The target is a putative esterase from Gammaproteobacteria, and the sequence shown may be just one domain of it. The binding site lies mostly on beta strands and their adjoining loops, where acidic and basic side chains surround a few exposed valines.

Target sequence: MDQRLEQVIAHPLHQHLGIETIESESGKARLSIVVGDNVINPAGVFHGGVLYLLCDVCAYAGLLSQLGAHTEAVTHDIHVSVMRGARAGEVVVFESNPVRVGRRIAFIDVSARVDERLIASARVTKTLLDA

Starting antibody Fv: VH: EVQLQQSGPELVKPGASVKMSCKASGYISDYADMHWVKQKPGQGLEWIGYINTDNDFLKYNEKFKGKATLTSDKSSSTAYMELSSLTSEDSAVYYCARGYTMKYWGQGTLVTVSA VL: DIVMTQSPATLSVTPGDRVSLSCRASQSIRIRLHWYRQKSHESPRLLIKYTSELLSGIPSRFSGSGSGSDFTLSINSVEPEDVGVYYCQNGLLVPYTFGSGTKLEIK

Here is the predicted structure of the unmutated complex.
Amino acid sequence: MDQRLEQVIAHPLHQHLGIETIESESGKARLSIVVGDNVINPAGVFHGGVLYLLCDVCAYAGLLSQLGAHTEAVTHDIHVSVMRGARAGEVVVFESNPVRVGRRIAFIDVSARVDERLIASARVTKTLLDA
Amino acid sequence: EVQLQQSGPELVKPGASVKMSCKASGYISDYADMHWVKQKPGQGLEWIGYINTDNDFLKYNEKFKGKATLTSDKSSSTAYMELSSLTSEDSAVYYCARGYTMKYWGQGTLVTVSA
Amino acid sequence: DIVMTQSPATLSVTPGDRVSLSCRASQSIRIRLHWYRQKSHESPRLLIKYTSELLSGIPSRFSGSGSGSDFTLSINSVEPEDVGVYYCQNGLLVPYTFGSGTKLEIK
């Protein structure tokens, strides 16, 4: 397991959000979360901001399996289309797929689903930095 | 609703290979985990692995690496499992099951390995 | 690998009895526990996902409870159609192992 992926899994914010699993292979990742009381908005549904954050985390987790050990990635932008909400107690599965990984920029698609029903899709753009 | 139709029974000799299919029909989303499960006669269920038919993400039970090979054809909505170097221990019913929680199941493919 | 231990192995009951089937995971699987029933000569059928969520078409006499490593499937009032083998499954970590099953029979 890449040490950077271990750091993503262990990060205090990600632990607080209740991420259950992160798997990464061949530029792709899968991440799951149960919608707990700590991640709902005032209307009692899965917080949009948490959804946006997890799209970014999933994209990074997948990208790590294709990055050289000395290349860093920072988010340039993220575009998220939310099509449906998720309720407390539901399991949300995020999946990332690389669209293009160039020298300076990476484009990654992320989907979020409940019971195979698409609730959001995102494009995440990462700037790649040689350290 | 999704329906899974598996290929027919196989009678094969030790050392041979067999490739079976699982075709999905009905309402189908852009994603799918297709799982494979082994059940020897009168015994329990043993998870083999899954392939995500949308993005080819694969996971195997370590016990079946080298024995089972999972592939898929998105254009025909069909998943495949090939079993190699067959022995009598491979005689079983093999199920495909679809979804994150394996909601939809095929009818099973009986494989009988006999000298 | 997560080992799923089911008890009892066989449960013989009279219609109308309340029954409970036990499933224990060798480590925490949070709420990612699924229950299946397999009737003779049929494919398994998913009854309950994520510990307590009944699938559509499953009678309300079925319920699931637990979390972490200890889980229970309950049938409030057993009917003859409930005969079969019940399997629990780890849904958290690959390999998604099944328990050895509990056979439910009518006296």
């Amino acid at each position: 397991m890449d040490q950077r992926l271990e750091q993503v899994i262990a990060h205090p914010l990600h632990q607080h959000l209740g991420i259950e699993t992160i798997e990464s292979e061949s530029g792709k990742a899968r991440l799951s979360i149960v919608v707990g009381d700590n991640v709902i908005n005032p209307a009692g549904v899965f917080h949009g901001g948490v959804l946006y954050l997890l799209c970014d985390v999933c994209a990074y987790a997948g990208l790590l399996s294709q990055l050289g050990a000395h290349t860093e990635a920072v988010t340039h932008d993220i575009h998220v289309s939310v099509m449906r909400g998720a309720r407390a107690g539901e399991v949300v599965v995020f999946e990332s797929n690389p669209v293009r990984v160039g020298r300076r920029i990476a484009f990654i698609d992320v989907s979020a689903r409940v019971d195979e029903r698409l609730i959001a899709s995102a494009r995440v753009t990462k700037t790649l930095l040689d350290a | 609703e999704v329906q899974l139709q598996q290929s027919g029974p196989e009678l094969v000799k030790p050392g041979a290979s067999v490739k079976m299919s699982c075709k999905a029909s009905g309402y189908i989303s852009d994603y799918a985990d297709m799982h494979w499960v082994k059940q020897k006669p009168g015994q329990g269920l043993e998870w083999i692995g899954y392939i995500n038919t949308d993005n080819d993400f694969l996971k195997y039970n370590e016990k079946f690496k080298g024995k089972a090979t999972l592939t898929s054809d998105k254009s025909s909505s069909t998943a495949y499992m090939e079993l190699s170097s067959l022995t009598s221990e491979d005689s079983a019913v093999y199920y495909c099951a679809r979804g994150y929680t394996m909601k939809y199941w095929g009818q099973g493919t009986l494989v009988t390995v006999s000298a | 690998d997560i080992v799923m231990t089911q008890s009892p192995a066989t449960l013989s009951v009279t219609p109308g009895d309340r029954v409970s089937l036990s499933c224990r995971a060798s480590q925490s699987i949070r709420i990612r526990l699924h229950w299946y029933r397999q009737k003779s000569h049929e494919s398994p059928r998913l009854l309950i996902k994520y510990t307590s969520e009944l699938l559509s078409g499953i009678p309300s006499r079925f319920s699931g409870s637990g979390s972490g490593s200890d889980f229970t499937l309950s049938i409030n009032s057993v009917e003859p159609e409930d005969v079969g083998v019940y399997y629990c499954q780890n849904g958290l970590l690959v390999p998604y192992t099944f328990g050895s099953g509990t056979k439910l029979e009518i006296k």

The structures, and every gain, loss or tie described here, are estimated by computation rather than measured. Binder residues carry the prefix H: for the heavy chain or L: for the light chain, and target residues carry none. Numbering is sequential along each chain rather than by an antibody convention. Each variant is made from, and compared with, the best design so far, called the parent.

## Variant 1: H:Tyr31 and H:Tyr100

With phenylalanine in place of both H:Tyr31 and H:Tyr100, the variant scores far below the parent. In the parent, H:Tyr31 of CDR-H1 rests against Arg113, while H:Tyr100 of CDR-H3 lies against Arg30, Val93 and Glu116 and makes a backbone hydrogen bond with Glu116. Each replacement removes only a hydroxyl, which may matter on so polar a surface. However, the variant cannot be placed reliably on the target, and the two effects cannot be separated.

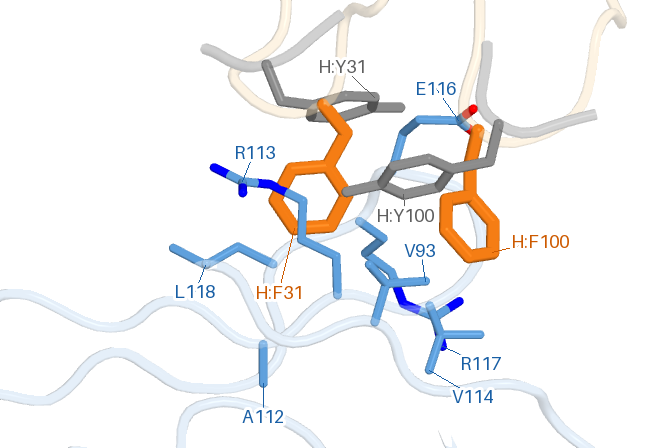
Phenylalanines at H:31 and H:100, laid onto the parent's pose near Val93, Arg113 and Glu116, with old side chains gray, new ones orange and target residues blue. These views use one predicted model apiece and draw its polar contacts as dashes; the text counts only contacts that most of the models share.

## Variant 2: L:Lys49

Valine in place of L:Lys49 is predicted to destabilize the complex greatly. This framework lysine forms a salt bridge with Asp115, which a short, uncharged valine cannot do. No dependable pose emerges, suggesting that the charge pair helps anchor the light chain.

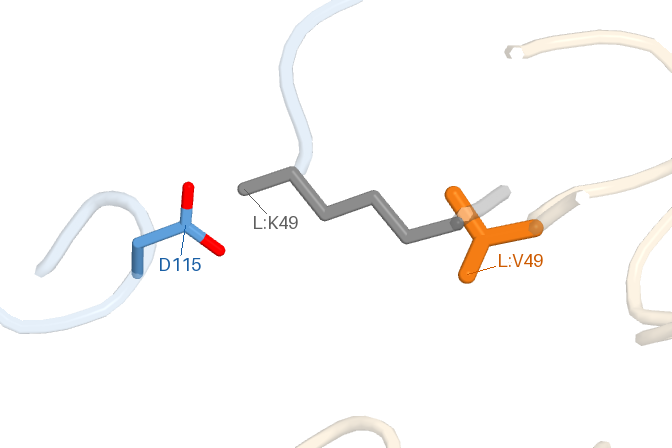
Valine in place of L:Lys49, beside Asp115.

## Variant 3: H:Tyr31 and L:Tyr50

The modelled interaction gets weaker with glutamate in place of H:Tyr31 and valine in place of L:Tyr50. Instead of meeting Arg113, the glutamate sits against Asp115 and Glu116, where like charges probably repel. H:Asp30 now touches Arg113, but H:Tyr100 loses its hold on Glu116. In CDR-L2, the valine keeps the tyrosine's contact with Val91, though its smaller size could also contribute to the loss.

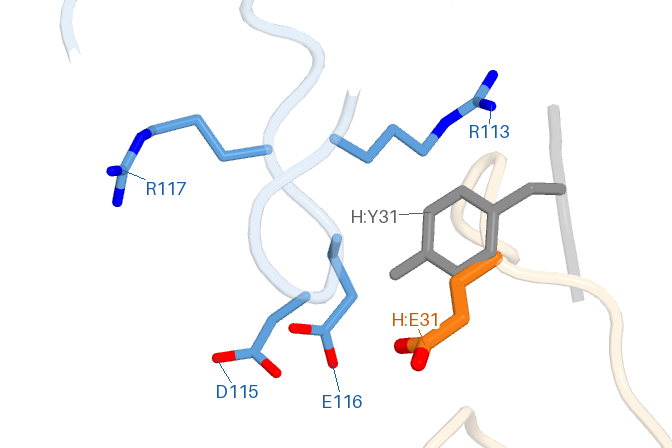
Glutamate in place of H:Tyr31, near Arg113, Asp115 and Glu116.

## Variant 4: H:Tyr31 and H:Tyr100

Asparagine in place of H:Tyr31, with arginine in place of H:Tyr100, comes out far behind in the prediction. The asparagine leaves Arg113 and only grazes Asp115. The arginine keeps the Val93 contact, pairs with Glu95 and hydrogen-bonds to the backbone of Asp115, but it gives up Glu116 and brings positive charge close to Arg30. That repulsion and the missing ring may outweigh the new bonds, which include a salt bridge from H:Asp30 to Arg113.

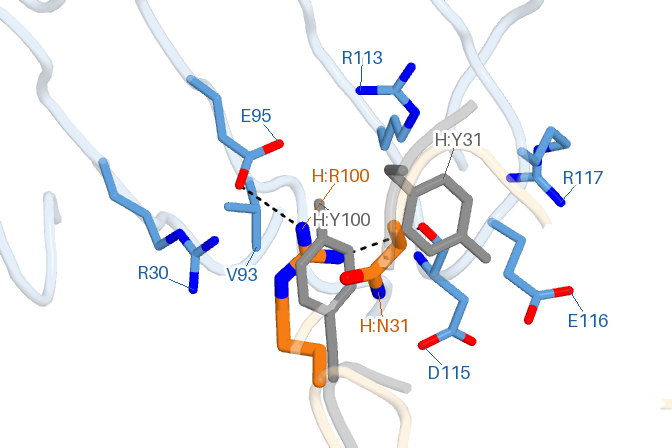
Asparagine at H:31 and arginine at H:100, near Arg30, Val93, Glu95 and Asp115.

## Variant 5: L:Arg32

Alanine in place of L:Arg32 scores far below the parent. From CDR-L1, the arginine makes a salt bridge with Glu20 and a hydrogen bond with Ser32. A methyl group can make neither, and the model finds no convincing pose. The position seems to need a side chain that reaches the target.

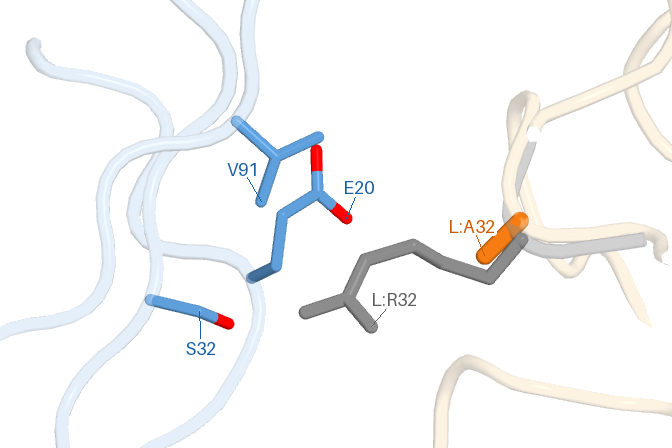
Alanine in place of L:Arg32, near Glu20, Ser32 and Val91.

## Variant 6: H:Ser29 and L:Ile31

Asparagine in place of H:Ser29 and valine in place of L:Ile31 leave the prediction about level. Serine and asparagine alike only brush Glu116. The valine, one carbon shorter than isoleucine, loosens the contact with Val34 at no evident net cost. The parent stays.

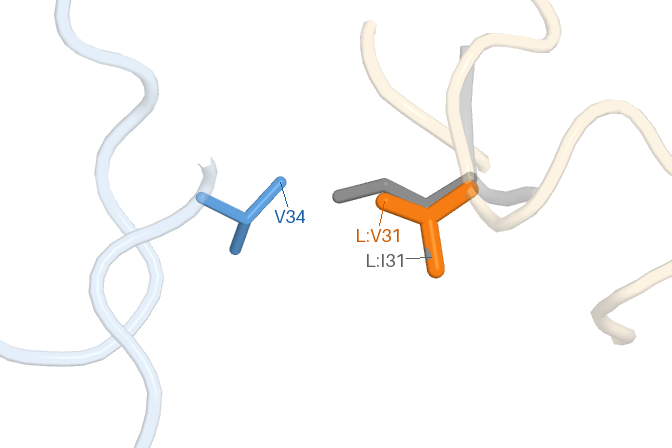
Valine in place of L:Ile31, beside Val34.

## Variant 7: H:Phe57

With tyrosine in place of H:Phe57, the modelled interaction gets much weaker. The CDR-H2 phenylalanine lies against Glu23, Glu25 and Lys28. An added hydroxyl might crowd that fit or be costly to bury, but without a reliable pose the cause remains uncertain.

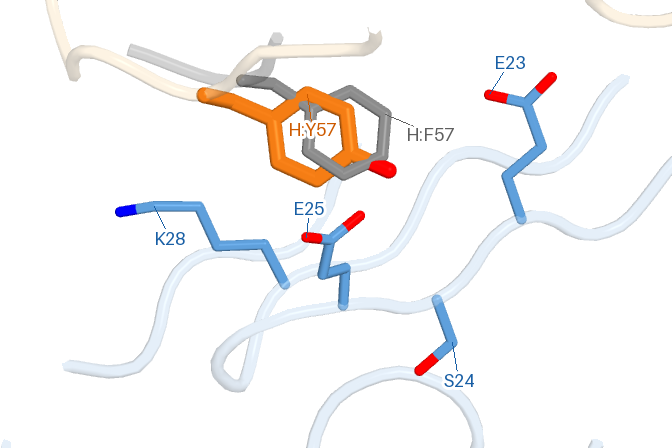
Tyrosine in place of H:Phe57, near Glu23, Glu25 and Lys28.

## Variant 8: H:Ile28

Threonine in place of H:Ile28 is predicted to stabilize the complex. Neither residue makes lasting contact with the target, so direct contacts do not explain the gain. A smaller, more polar side chain may affect how CDR-H1 sits. This variant becomes the parent.

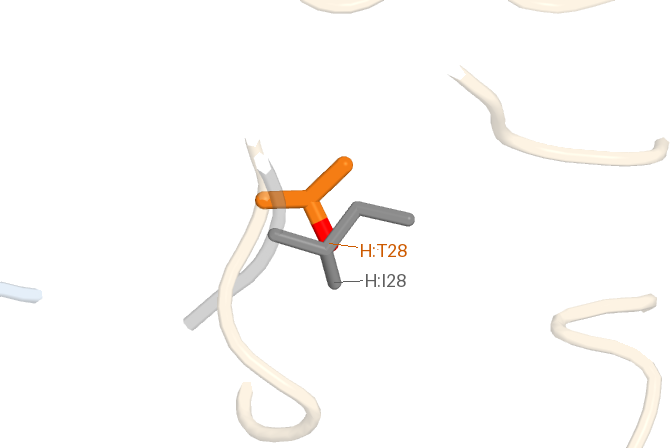
Threonine in place of H:Ile28, with no target residue near enough to draw.

## Variant 9: H:Tyr31

Asparagine in place of H:Tyr31, now on its own, scores about the same as the parent. In this parent, the tyrosine touches Arg113 and hydrogen-bonds to Glu95. The asparagine lies against Glu116 instead, while H:Tyr100 trades Glu116 for Asp115. The parent stays, but the ring at H:31 appears dispensable, hinting that the arginine was the main problem in variant 4.

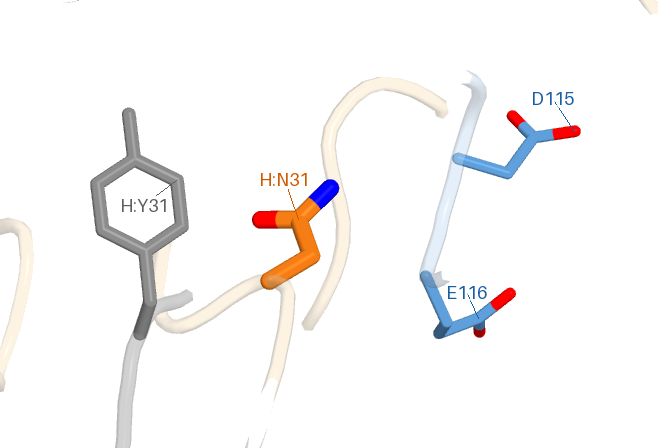
Asparagine in place of H:Tyr31 near Asp115 and Glu116, with the old binder laid onto the new pose.

## Variant 10: H:Tyr31, H:Asp56 and L:Glu53

Asparagine in place of H:Tyr31, leucine in place of H:Asp56 and threonine in place of L:Glu53 together come out ahead in the prediction. Here the asparagine preserves the Glu95 hydrogen bond and the Arg113 contact. H:56, in CDR-H2, stays clear of the target before and after, while the CDR-L2 threonine removes a negative charge from beside Asp115. L:Arg30 also gains a salt bridge with Glu20.

Since asparagine alone was neutral, relief of charge repulsion is a plausible explanation, though no variant isolates it. All three replacements carry forward.

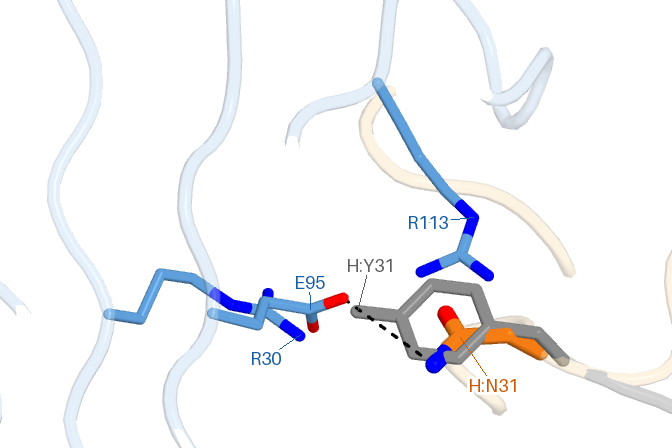
Asparagine in place of H:Tyr31, near Arg30, Glu95 and Arg113.

## Variant 11: L:Arg30 and L:Tyr96

Glycine in place of L:Arg30, with histidine in place of L:Tyr96, scores above the parent. The CDR-L1 glycine gives up the salt bridge with Glu20, and the CDR-L3 histidine loses the tyrosine's hydrogen bond to Glu23. L:Leu92 regains a contact with Thr21, but that hardly explains the improvement. Exposed polar bonds compete with water and may be worth little here. Both replacements are kept.

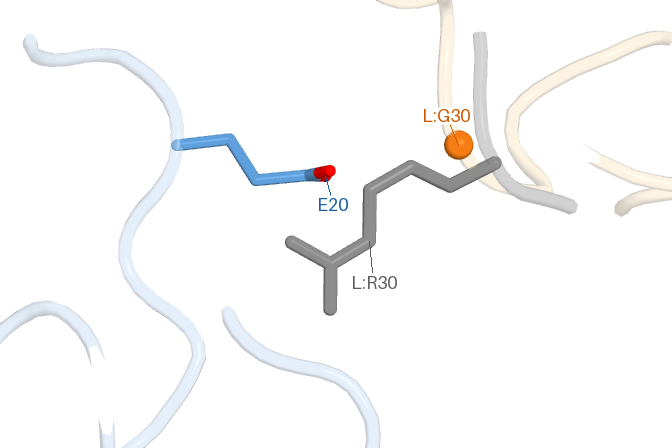
Glycine in place of L:Arg30, near Glu20.

## Variant 12: H:Ser29, H:Asn31 and H:Gly99

Histidine in place of H:Ser29, glutamine in place of H:Asn31 and histidine in place of H:Gly99 are together predicted to destabilize the complex severely. H:His29 drifts from the target, and the longer glutamine loses the Glu95 hydrogen bond and the Arg113 contact. In CDR-H3, H:His99 presses against Asp115 and Glu116, where glycine only skimmed Glu116. Neighboring H:Tyr100 loses its hydrogen bonds with Glu95 and Glu116, so the added bulk may be displacing it.

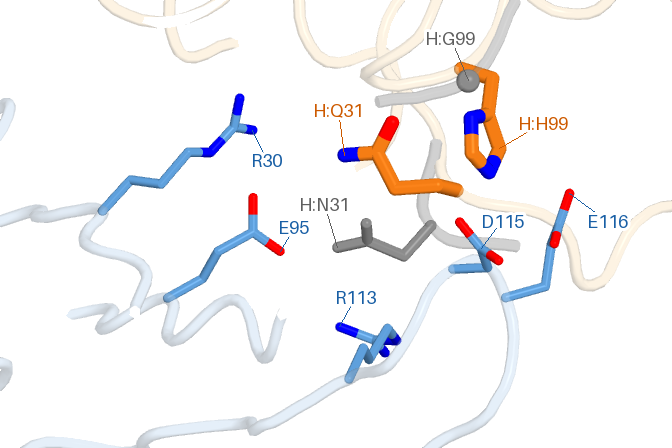
Glutamine at H:31 and histidine at H:99, near Glu95, Arg113, Asp115 and Glu116.

## Variant 13: L:Arg32 and L:Leu93

The modelled interaction gets stronger with tyrosine in place of L:Arg32 and phenylalanine in place of L:Leu93. The tyrosine gives up the Glu20 salt bridge and a hydrogen bond to the backbone of Ser32, but retains a hydrogen bond with that serine and covers Val34 and Val91. Beside the alanine result, this suggests that L:32 needs reach more than charge.

The CDR-L3 phenylalanine meets Thr21 as leucine did. Elsewhere, H:Lys59 gains a salt bridge with Glu23 as two heavy-chain hydrogen bonds disappear. Both replacements carry forward, with their separate contributions unknown.

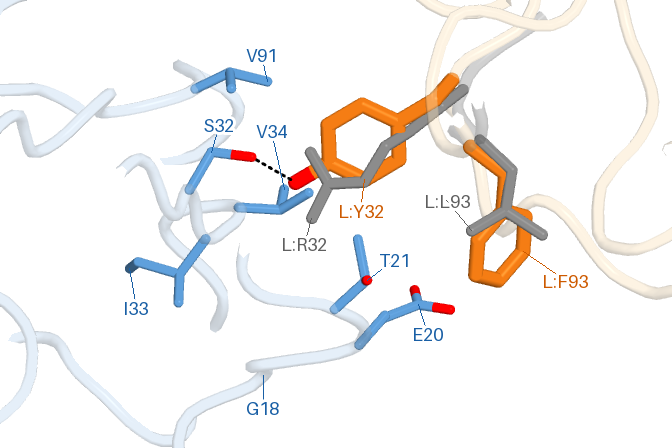
Tyrosine at L:32 and phenylalanine at L:93, near Thr21, Ser32, Val34 and Val91.

## Variant 14: H:Tyr100 and L:Phe93

Isoleucine in place of H:Tyr100, with glutamate in place of L:Phe93, falls far behind in the prediction. The tyrosine spans Arg30, Val93, Glu95, Arg113 and Glu116, whereas isoleucine reaches only Val93 and makes neither hydrogen bond. The glutamate still touches Thr21, but H:Lys59 lets go of Glu23. The shrunken contact at H:100 is the likelier cause, although the added acid may contribute.

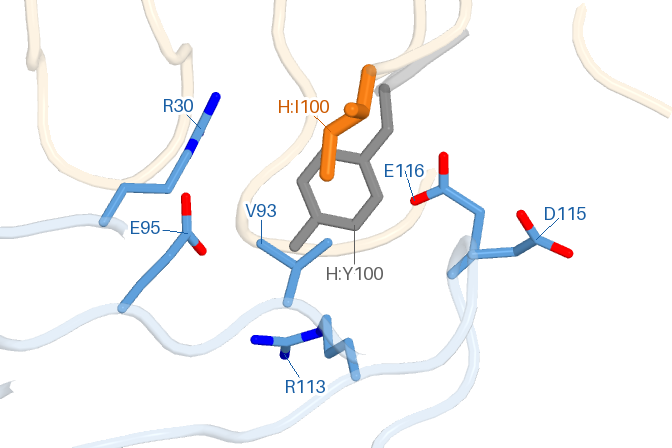
Isoleucine in place of H:Tyr100, near Arg30, Val93, Glu95 and Glu116.

## What the predictions favor

The best design is variant 13, which scores far above the starting antibody and has a confidently predicted interface. It carries H:Thr28, H:Asn31, H:Leu56, L:Gly30, L:Tyr32, L:Thr53, L:Phe93 and L:His96.

Final sequence: VH: EVQLQQSGPELVKPGASVKMSCKASGYTSDNADMHWVKQKPGQGLEWIGYINTDNLFLKYNEKFKGKATLTSDKSSSTAYMELSSLTSEDSAVYYCARGYTMKYWGQGTLVTVSA VL: DIVMTQSPATLSVTPGDRVSLSCRASQSIGIYLHWYRQKSHESPRLLIKYTSTLLSGIPSRFSGSGSGSDFTLSINSVEPEDVGVYYCQNGLFVPHTFGSGTKLEIK

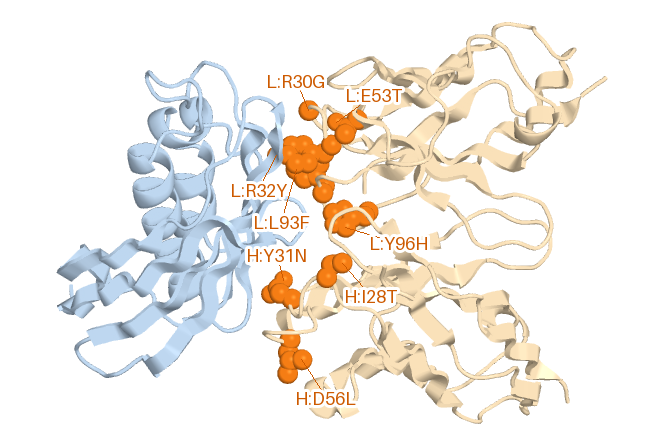
The final complex, with the target pale blue, the binder pale orange and side chains that differ from the start as orange spheres.

The predictions favor aromatic rings across this surface. Tyrosine suits H:100, where it covers Val93 and hydrogen-bonds to Glu95; every variant that replaces it falls far behind, though each carries a second change. Tyrosine also suits L:32, bonding to Ser32 while covering both nearby valines, and phenylalanine is preferred over tyrosine at H:57. At H:31, either asparagine or tyrosine can meet Glu95 and Arg113.

Charge appears useful at particular places: L:Lys49 opposite Asp115 and, though never varied, H:Asp33 opposite Arg30 and H:Lys59 opposite Glu23 and Glu25. Salt bridges to Glu20 appear expendable. The predictions argue against a tiny side chain at L:32 and, less directly, against acids near Asp115 and Glu116, positive charge beside Arg30, and extra bulk around H:31 and H:99.